The binder in this tutorial covers a patch of loops, strands and short helices on a TF-B3 domain-containing protein from Prunus, a surface that mixes aromatic and charged side chains. The binder is a 78-residue minibinder built from two helices.

Target sequence: MWRVPANPSPFRNVWEIRKTLTTSDVGQNVSRTSSRLLLNTHMVKKSLLPYWSSRLINRVESQEGAAVTIYDCNTSSQHHLTFKYWKSSRTYVLIKKWNREFVRRRQLKAGDEIGFFWDVHRLMLMFSVLGRAGHQLPSFA

Starting binder: MSEEERRERRRLARELAKMAVISAYGYIVKEFHKVYKRAKRSGSMSEEEVRRALRRILRRALGELRADLRAVASILNQ

Folding the sequences together gives this model.
């Protein structure tokens, strides 16, 4: 009887920004147009900012934030969101279309794991769903 | 094995193969960027050294991708 193997890719660490989604990240209680995904500040500073120009970083830290293209690797589709630093919480966020473009479109739920990495060639944020809550999955090391 | 189980294996194999390709791409892009940054610094590499480094990166990435895809194919043969 064969058990389902773990993810065979030796490059699993390419997804340098990971998050297990919270109820707030997928919340239906966001009554404003600004749906949002909070990203770990350390991961963003370590894994995204080193690839970005000072101008892009300044725009992310500005009141307006920076437009970014996110490529959904699972669906081969492009999505345009705003990447911003929220000074009040000292957190990086994806805003303005997070719920519509990702939560609803991909049926994301709390407990799902997502990942990002920056594509320095195409100048976009690569996205994938790395795991789904509620599915029977093999044990992971 | 049931048809449902076979269908699930095919779905799993497709997702693992896509992830293997995307991960290899991400590795290549990041390693290429590191080489170009190093080449632009004071004391940078020659053009030939850059090409050699890029070829080494590609060789490793494609070799590991091939191994990943062989493992995915074995899932389909169970």
């Amino acid at each position: 009887m064969w058990r389902v193997p773990a993810n065979p890719s030796p490059f699993r660490n390419v997804w340098e920004i990971r998050k297990t989604l919270t109820t707030s990240d997928v919340g239906q209680n966001v009554s404003r147009t600004s749906s949002r995904l909070l990203l770990n500040t350390h991961m963003v500073k370590k894994s995204l900012l080193p690839y970005w120009s000072s101008r892009l970083i300044n725009r992310v830290e500005s009141q307006e934030g920076a437009a970014v293209t996110i490529y959904d690797c699972n669906t081969s589709s492009q999505h345009h969101l705003t990447f911003k630093y929220w000074k009040s919480s000292r957190t990086y966020v994806l805003i303005k279309k997070w719920n519509r473009e990702f939560v609803r479109r991909r049926q994301l739920k709390a407990g799902d794991e997502i990942g990002f990495f920056w594509d320095v060639h195409r100048l976009m944020l690569m996205f994938s769903v790395l795991g789904r809550a509620g599915h029977q999955l093999p044990s992971f090391a | 094995m049931s048809e449902e189980e076979r269908r699930e294996r095919r779905r799993l194999a497709r997702e693992l193969a896509k992830m293997a390709v995307i991960s290899a791409y991400g590795y290549i892009v990041k390693e290429f960027h590191k080489v170009y940054k190093r080449a632009k610094r004071s004391g940078s590499m020659s053009e030939e050294e850059v090409r050699r480094a890029l070829r080494r990166i590609l060789r490793r990435a494609l070799g590991e991708l091939r191994a990943d895809l062989r493992a995915v194919a074995s899932i389909l043969n169970q």

All structures and outcomes here are computed, and nothing has been measured. Each round mutates the current lead, the best design so far, and is compared with it.

Round 1 makes A61→R, D68→S and I75→P in the binder's second helix. A61 grazes target F11, D68 rests against target P10, and I75 has no steady partner. How does this affect recognition of the target?

Result: Predicted recognition suffers, and no reliable pose emerges. Proline may disrupt the helix, but the three mutations cannot be judged separately.

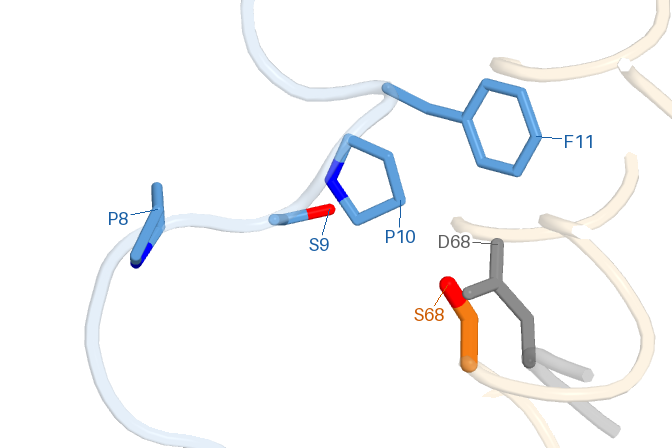
D68→S near target S9, P10 and F11, with the old side chain gray, the new one orange and target residues blue. Throughout, dashed lines are the polar contacts of just the one model drawn; some don't hold up in repeat predictions, and the text doesn't count them.

Round 2 makes G26→W in the first helix, where glycine lightly brushes target V14 and F117. Is this harmful or helpful?

Result: Very harmful, apparently, with the predicted complex becoming uncertain. The helix probably lies too close to the target here to admit a large ring.

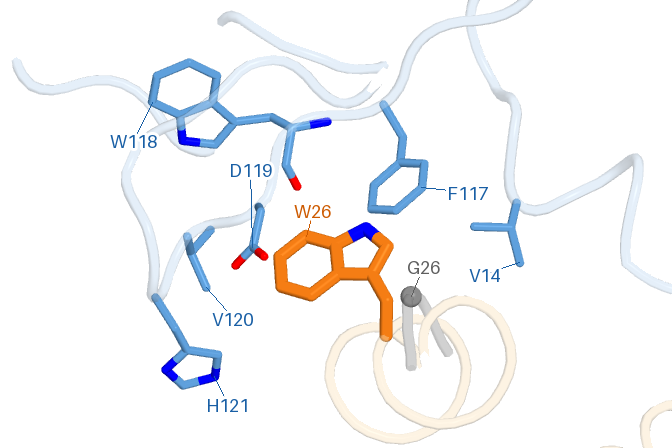
G26→W near target V14, F117 and W118.

Round 3 makes Y25→A. The first-helix tyrosine lies against target D119 and hydrogen-bonds to it. Is the variant worse at binding than the current lead?

Result: Yes, it is predicted to be far worse, and its placement is unresolved. Alanine offers neither the ring nor the hydroxyl, and either loss could matter.

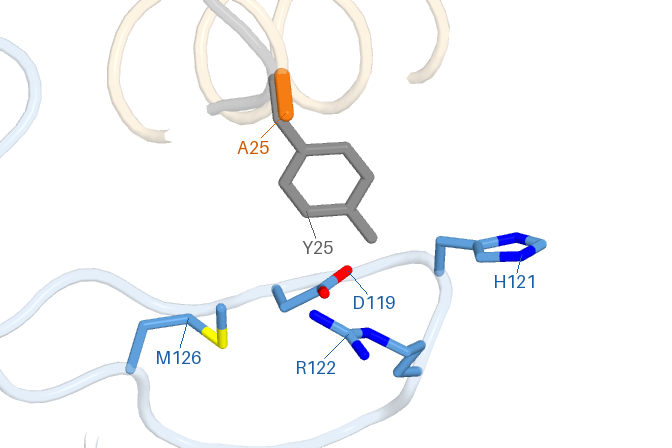
Y25→A laid onto the earlier pose, near target D119, H121 and R122.

Round 4 pairs Y25→F, at that same D119 contact, with V29→I, whose valine meets target V120 and H121 a turn further along. Does binding stay unchanged?

Result: No, predicted binding drops sharply, leaving no trustworthy pose. Phenylalanine lacks the hydroxyl that suits an aspartate, though the bulkier isoleucine may also contribute.

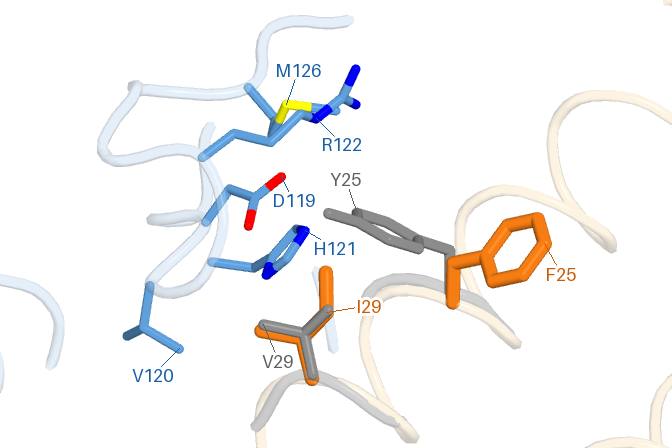
Y25→F and V29→I laid onto the earlier pose, near target D119, V120 and H121.

Round 5 combines S23→E with Y25→F. The first-helix serine touches target F11, while the tyrosine bonds to D119. What does the pair do to affinity?

Result: It greatly lowers predicted affinity, and the binder cannot be placed with confidence. The hydroxyl is missing again, but the added charge prevents a clean reading.

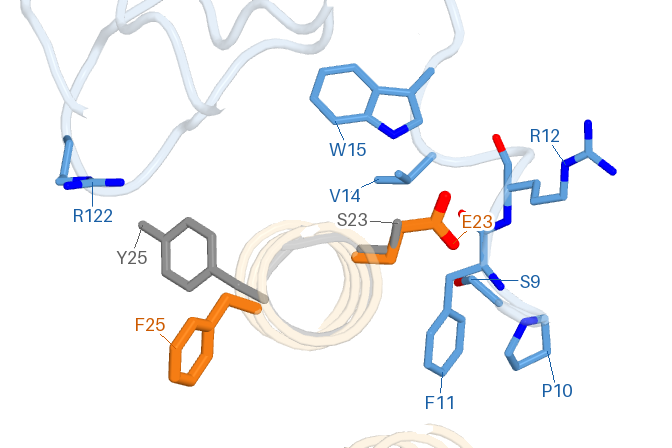
S23→E and Y25→F laid onto the earlier pose, near target F11, R12 and R122.

Round 6 puts Y25→T opposite target D119, trading an aromatic hydroxyl for one on a short side chain. How does recognition respond?

Result: Predicted recognition suffers badly, with no dependable pose. Threonine is probably too short to reach. Together, the variants at 25 suggest a need for a hydroxyl held out on a ring.

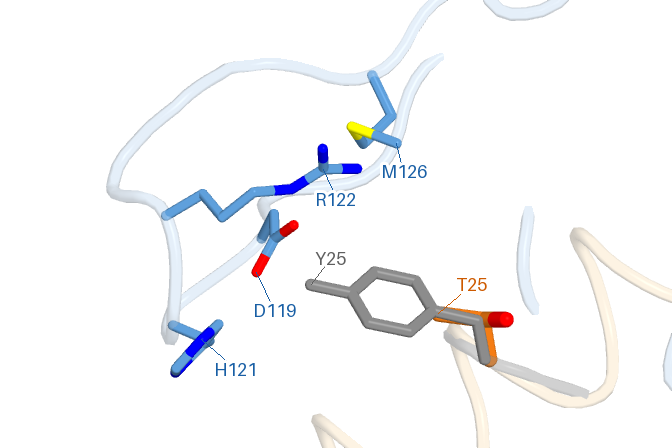
Y25→T laid onto the earlier pose, near target D119 and M126.

Round 7 makes A24→V, where the first helix rests on target F11. Does this help or harm?

Result: Neither, apparently: predicted binding is about the same. Valine also touches F11, so there seems to be room for it but little to gain. The lead keeps alanine.

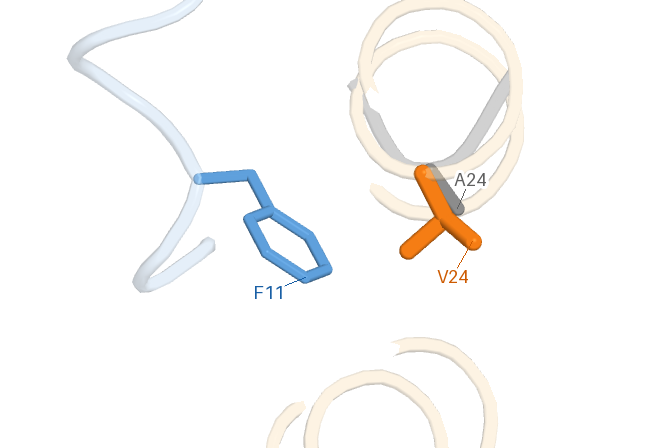
A24→V beside target F11.

Round 8 makes G26→A and K30→R in the first helix. The glycine skims target V14 and F117, and the lysine lies on F117 and forms a salt bridge with target E16. Is this variant a poorer binder than the current lead?

Result: Yes, it is predicted to be poorer, and its pose is in doubt. Arginine keeps the charge but changes the shape, and even a methyl might crowd position 26. Either could be responsible.

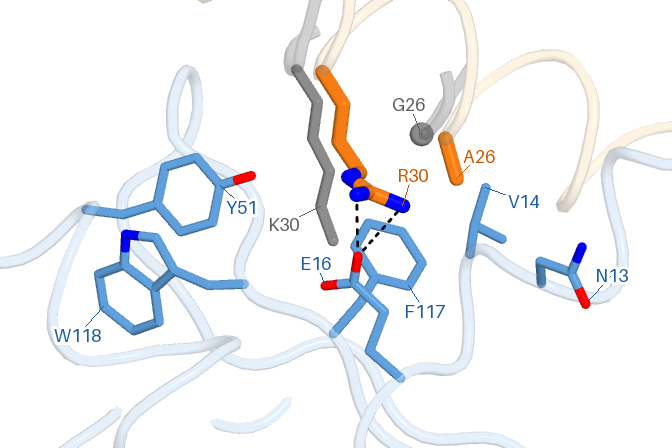
G26→A and K30→R near target V14, E16 and F117.

Round 9 makes Y27→W and H33→F in the first helix. The tyrosine contacts target F11, and the histidine contacts target Y51 and V120. Is binding left as it was?

Result: No, predicted binding goes up, and the variant becomes the current lead. Both new rings keep the same partners. A broader ring on F11 and a less polar one beside Y51 and V120 plausibly suit these hydrophobic spots, though neither is tested alone.

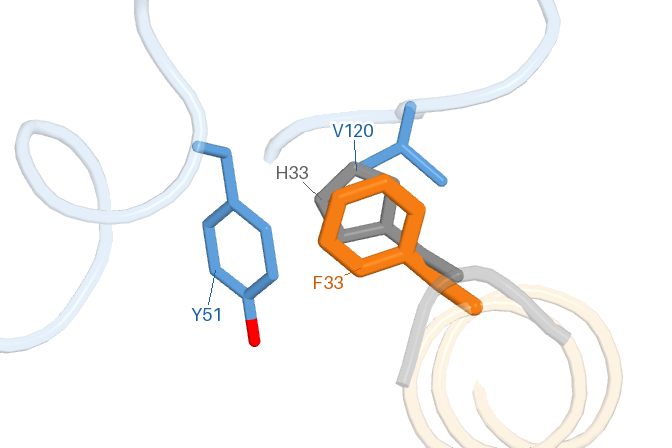
H33→F beside target Y51 and V120.

Round 10 makes S23→E alone. In the current lead, the serine touches target F11 and hydrogen-bonds to target W15. What happens to affinity?

Result: Predicted affinity falls steeply, and no convincing pose remains. In this setting, the longer, charged side chain seems not to be accommodated.

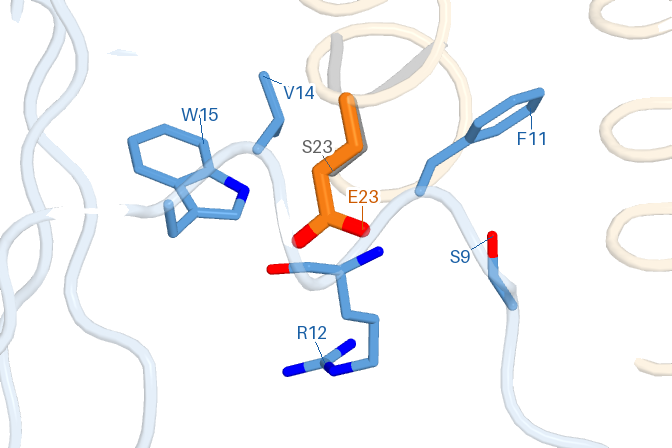
S23→E laid onto the earlier pose, near target F11, R12 and W15.

Round 11 makes I22→V and E64→L. The isoleucine nestles among target W15, C73 and F117, while the glutamate reaches from the second helix to target P10 and F11. What is the effect on recognition?

Result: Predicted recognition is much weaker, with the binder's position unsettled. Valine may underfill the hydrophobic patch, or leucine may fit poorly against the loop.

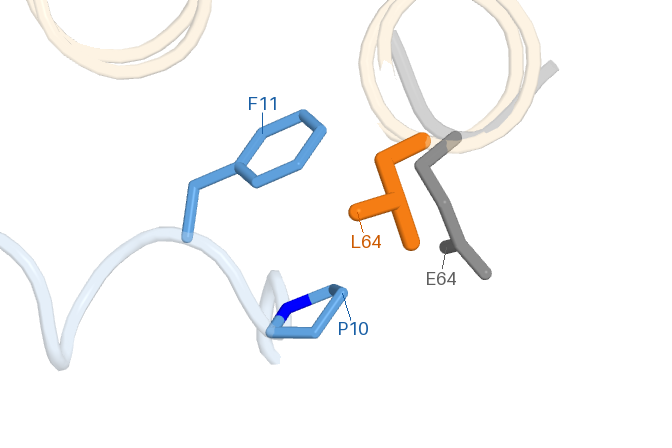
E64→L laid onto the earlier pose, beside target P10 and F11.

Round 12 makes K30→I. The lysine now lies along target V14 and F117, still paired with E16. Is the mutation harmful or helpful?

Result: Strongly harmful, according to the prediction. Isoleucine only grazes target V14, Y51, F117 and W118, the binder shifts, and its I22 loses contact with F117. The lysine's reach and salt bridge probably help hold the helix in place.

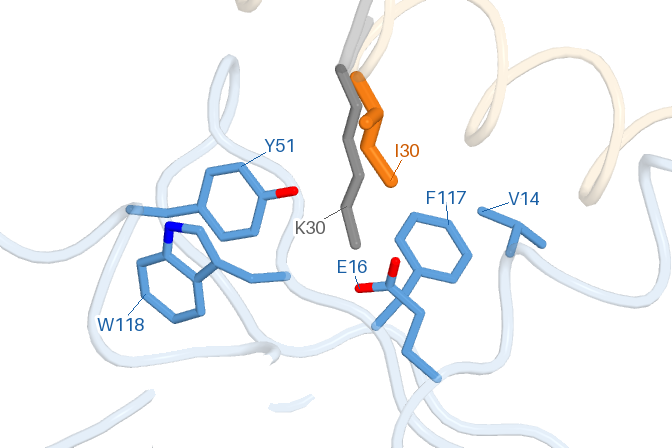
K30→I near target V14, E16, Y51 and F117.

Round 13 makes E8→F, M19→L and E64→F. Early in the first helix, E8 has no regular partner, while M19 lies on target W15 and E64 on P10 and F11. Does this variant bind worse than the current lead?

Result: Yes, much worse in the prediction. F8 finds no steady contact, and L19 and F64 keep the old partners, but the pose moves. The contacts do not explain the size of the loss.

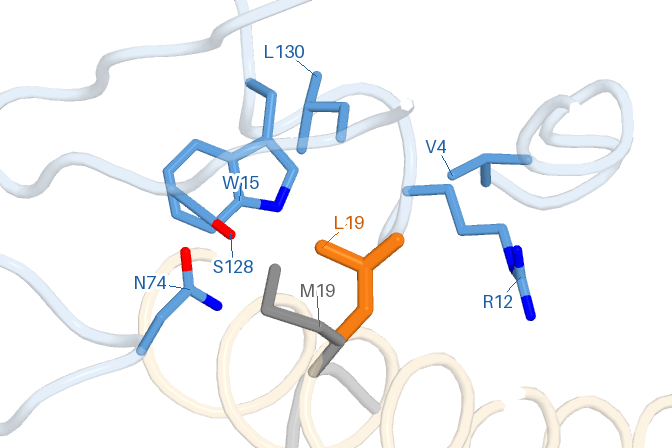
M19→L near target R12, W15 and S128.

Round 14 makes D68→E in the second helix, where the aspartate now hydrogen-bonds to target S9. Is binding unchanged?

Result: No, predicted binding rises, and E68 joins the current lead. The bond to S9 persists. The extra methylene may let it form more comfortably, though the contacts show no difference.

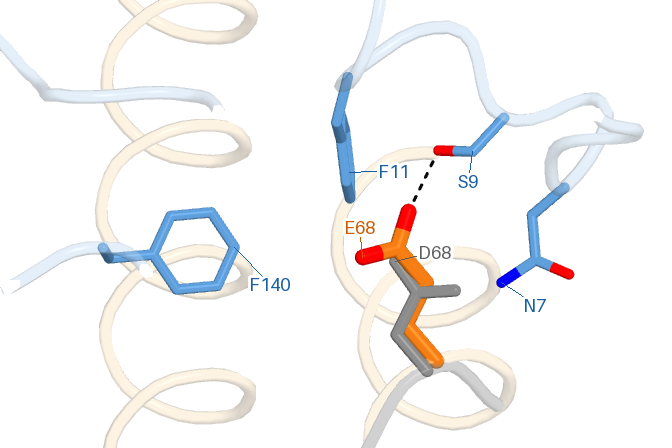
D68→E near target N7, S9 and F11.

Round 15 makes E8→A, S23→E and E64→A. E8 lacks a steady partner, S23 touches target F11 and bonds to W15, and E64 lies against P10 and F11. What do these do to affinity?

Result: They raise predicted affinity, and all three pass into the current lead. E23 forms a salt bridge with target R12, hydrogen-bonds to S9 and W15, and lies against F11 and V14. A8 meets target W2, and A64 retains F11. Binder M19 gains target C73 but leaves S128 and F140, and binder L16 also leaves F140.

Since S23→E alone fared badly, context evidently matters. Removing E64 may free space or ease charge repulsion near the F11 loop, but positions 8 and 68 also differ from round 10, so no single mutation earns the credit.

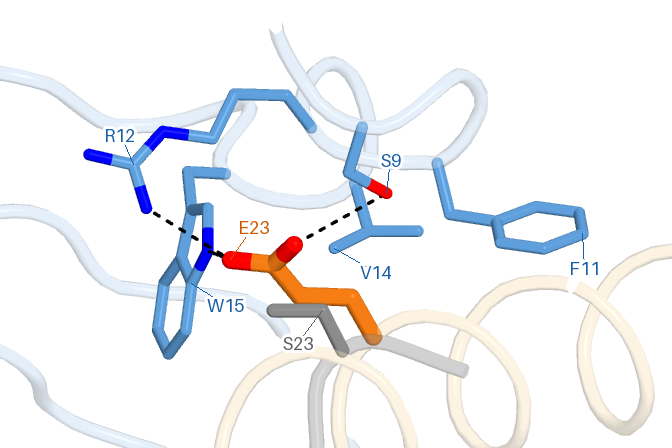
S23→E near target S9, F11, R12, V14 and W15.

Round 16 makes W27→L, K30→S and F33→W. W27 covers target F11, K30 pairs with E16 and touches Y51, and F33 meets Y51 and V120. How does the trio affect recognition?

Result: Predicted recognition deteriorates greatly, and the pose is unreliable. Losing the salt bridge echoes round 12, but the missing ring at 27 or larger ring at 33 could also count.

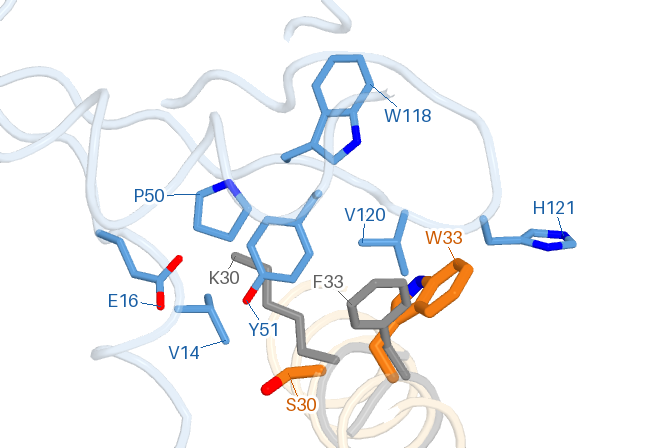
K30→S and F33→W laid onto the earlier pose, near target E16, Y51 and V120.

Round 17 makes A24→G, removing the methyl that touches target F11. Is that helpful or harmful?

Result: Very harmful, apparently, as no credible complex is predicted. Since valine was tolerated earlier, the position probably needs some nonpolar side chain, and glycine may also loosen the helix.

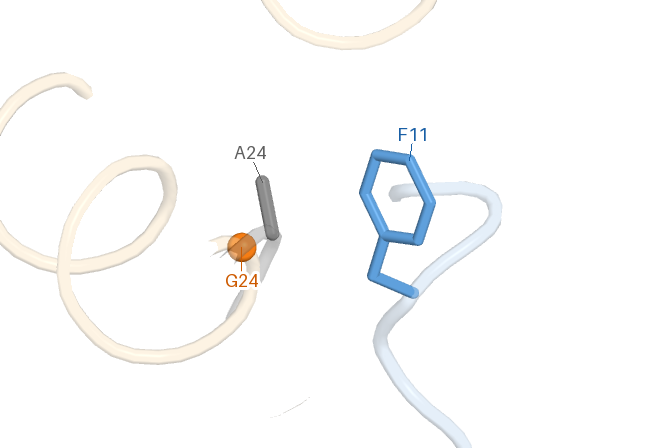
A24→G laid onto the earlier pose, beside target F11.

Round 18 makes E23→D and A61→L. The glutamate bonds to target S9, R12 and W15, and the alanine sits against F11. Is the variant worse than the current lead?

Result: Yes, predicted binding is far worse, with no well-defined pose. Aspartate may fall short of those partners, or leucine may crowd F11.

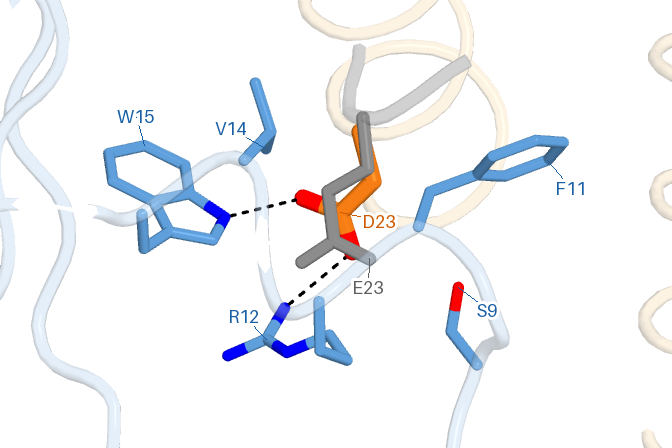
E23→D near target S9, R12 and W15.

The best design overall comes from round 15 and carries E8→A, S23→E, Y27→W, H33→F, E64→A and D68→E. It is predicted to bind far better than the start, through a confidently modelled interface.

Final binder: MSEEERRARRRLARELAKMAVIEAYGWIVKEFFKVYKRAKRSGSMSEEEVRRALRRILRRALGALRAELRAVASILNQ

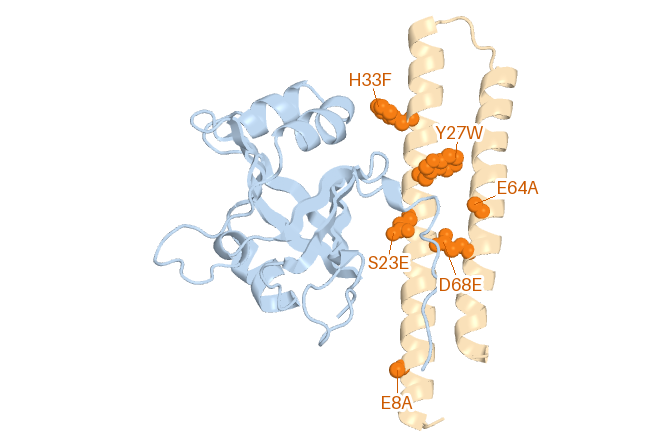
The final complex, with the target pale blue, the binder pale orange and side chains that differ from the start as orange spheres.

The predictions favor a binder that surrounds target F11 with an aromatic ring at 27 and small nonpolar side chains at 24, 61 and 64. Hydrophobic M19 and I22 cover target W15, C73 and F117, while V29 and F33 cover the patch formed by V120 and Y51. Polar contacts seem to need the right reach: tyrosine at 25 for target D119, lysine at 30 for E16, and glutamate at 68 for S9. Glutamate at 23 engages target S9, R12 and W15, but is favored only in the company of A8, A64 and E68.

The clearest things to avoid are bulk at 26, glycine at 24, replacing Y25 and removing the charge at 30. Large side chains at 61 or 64 and proline in the second helix are also suspect, though they appear only alongside other mutations.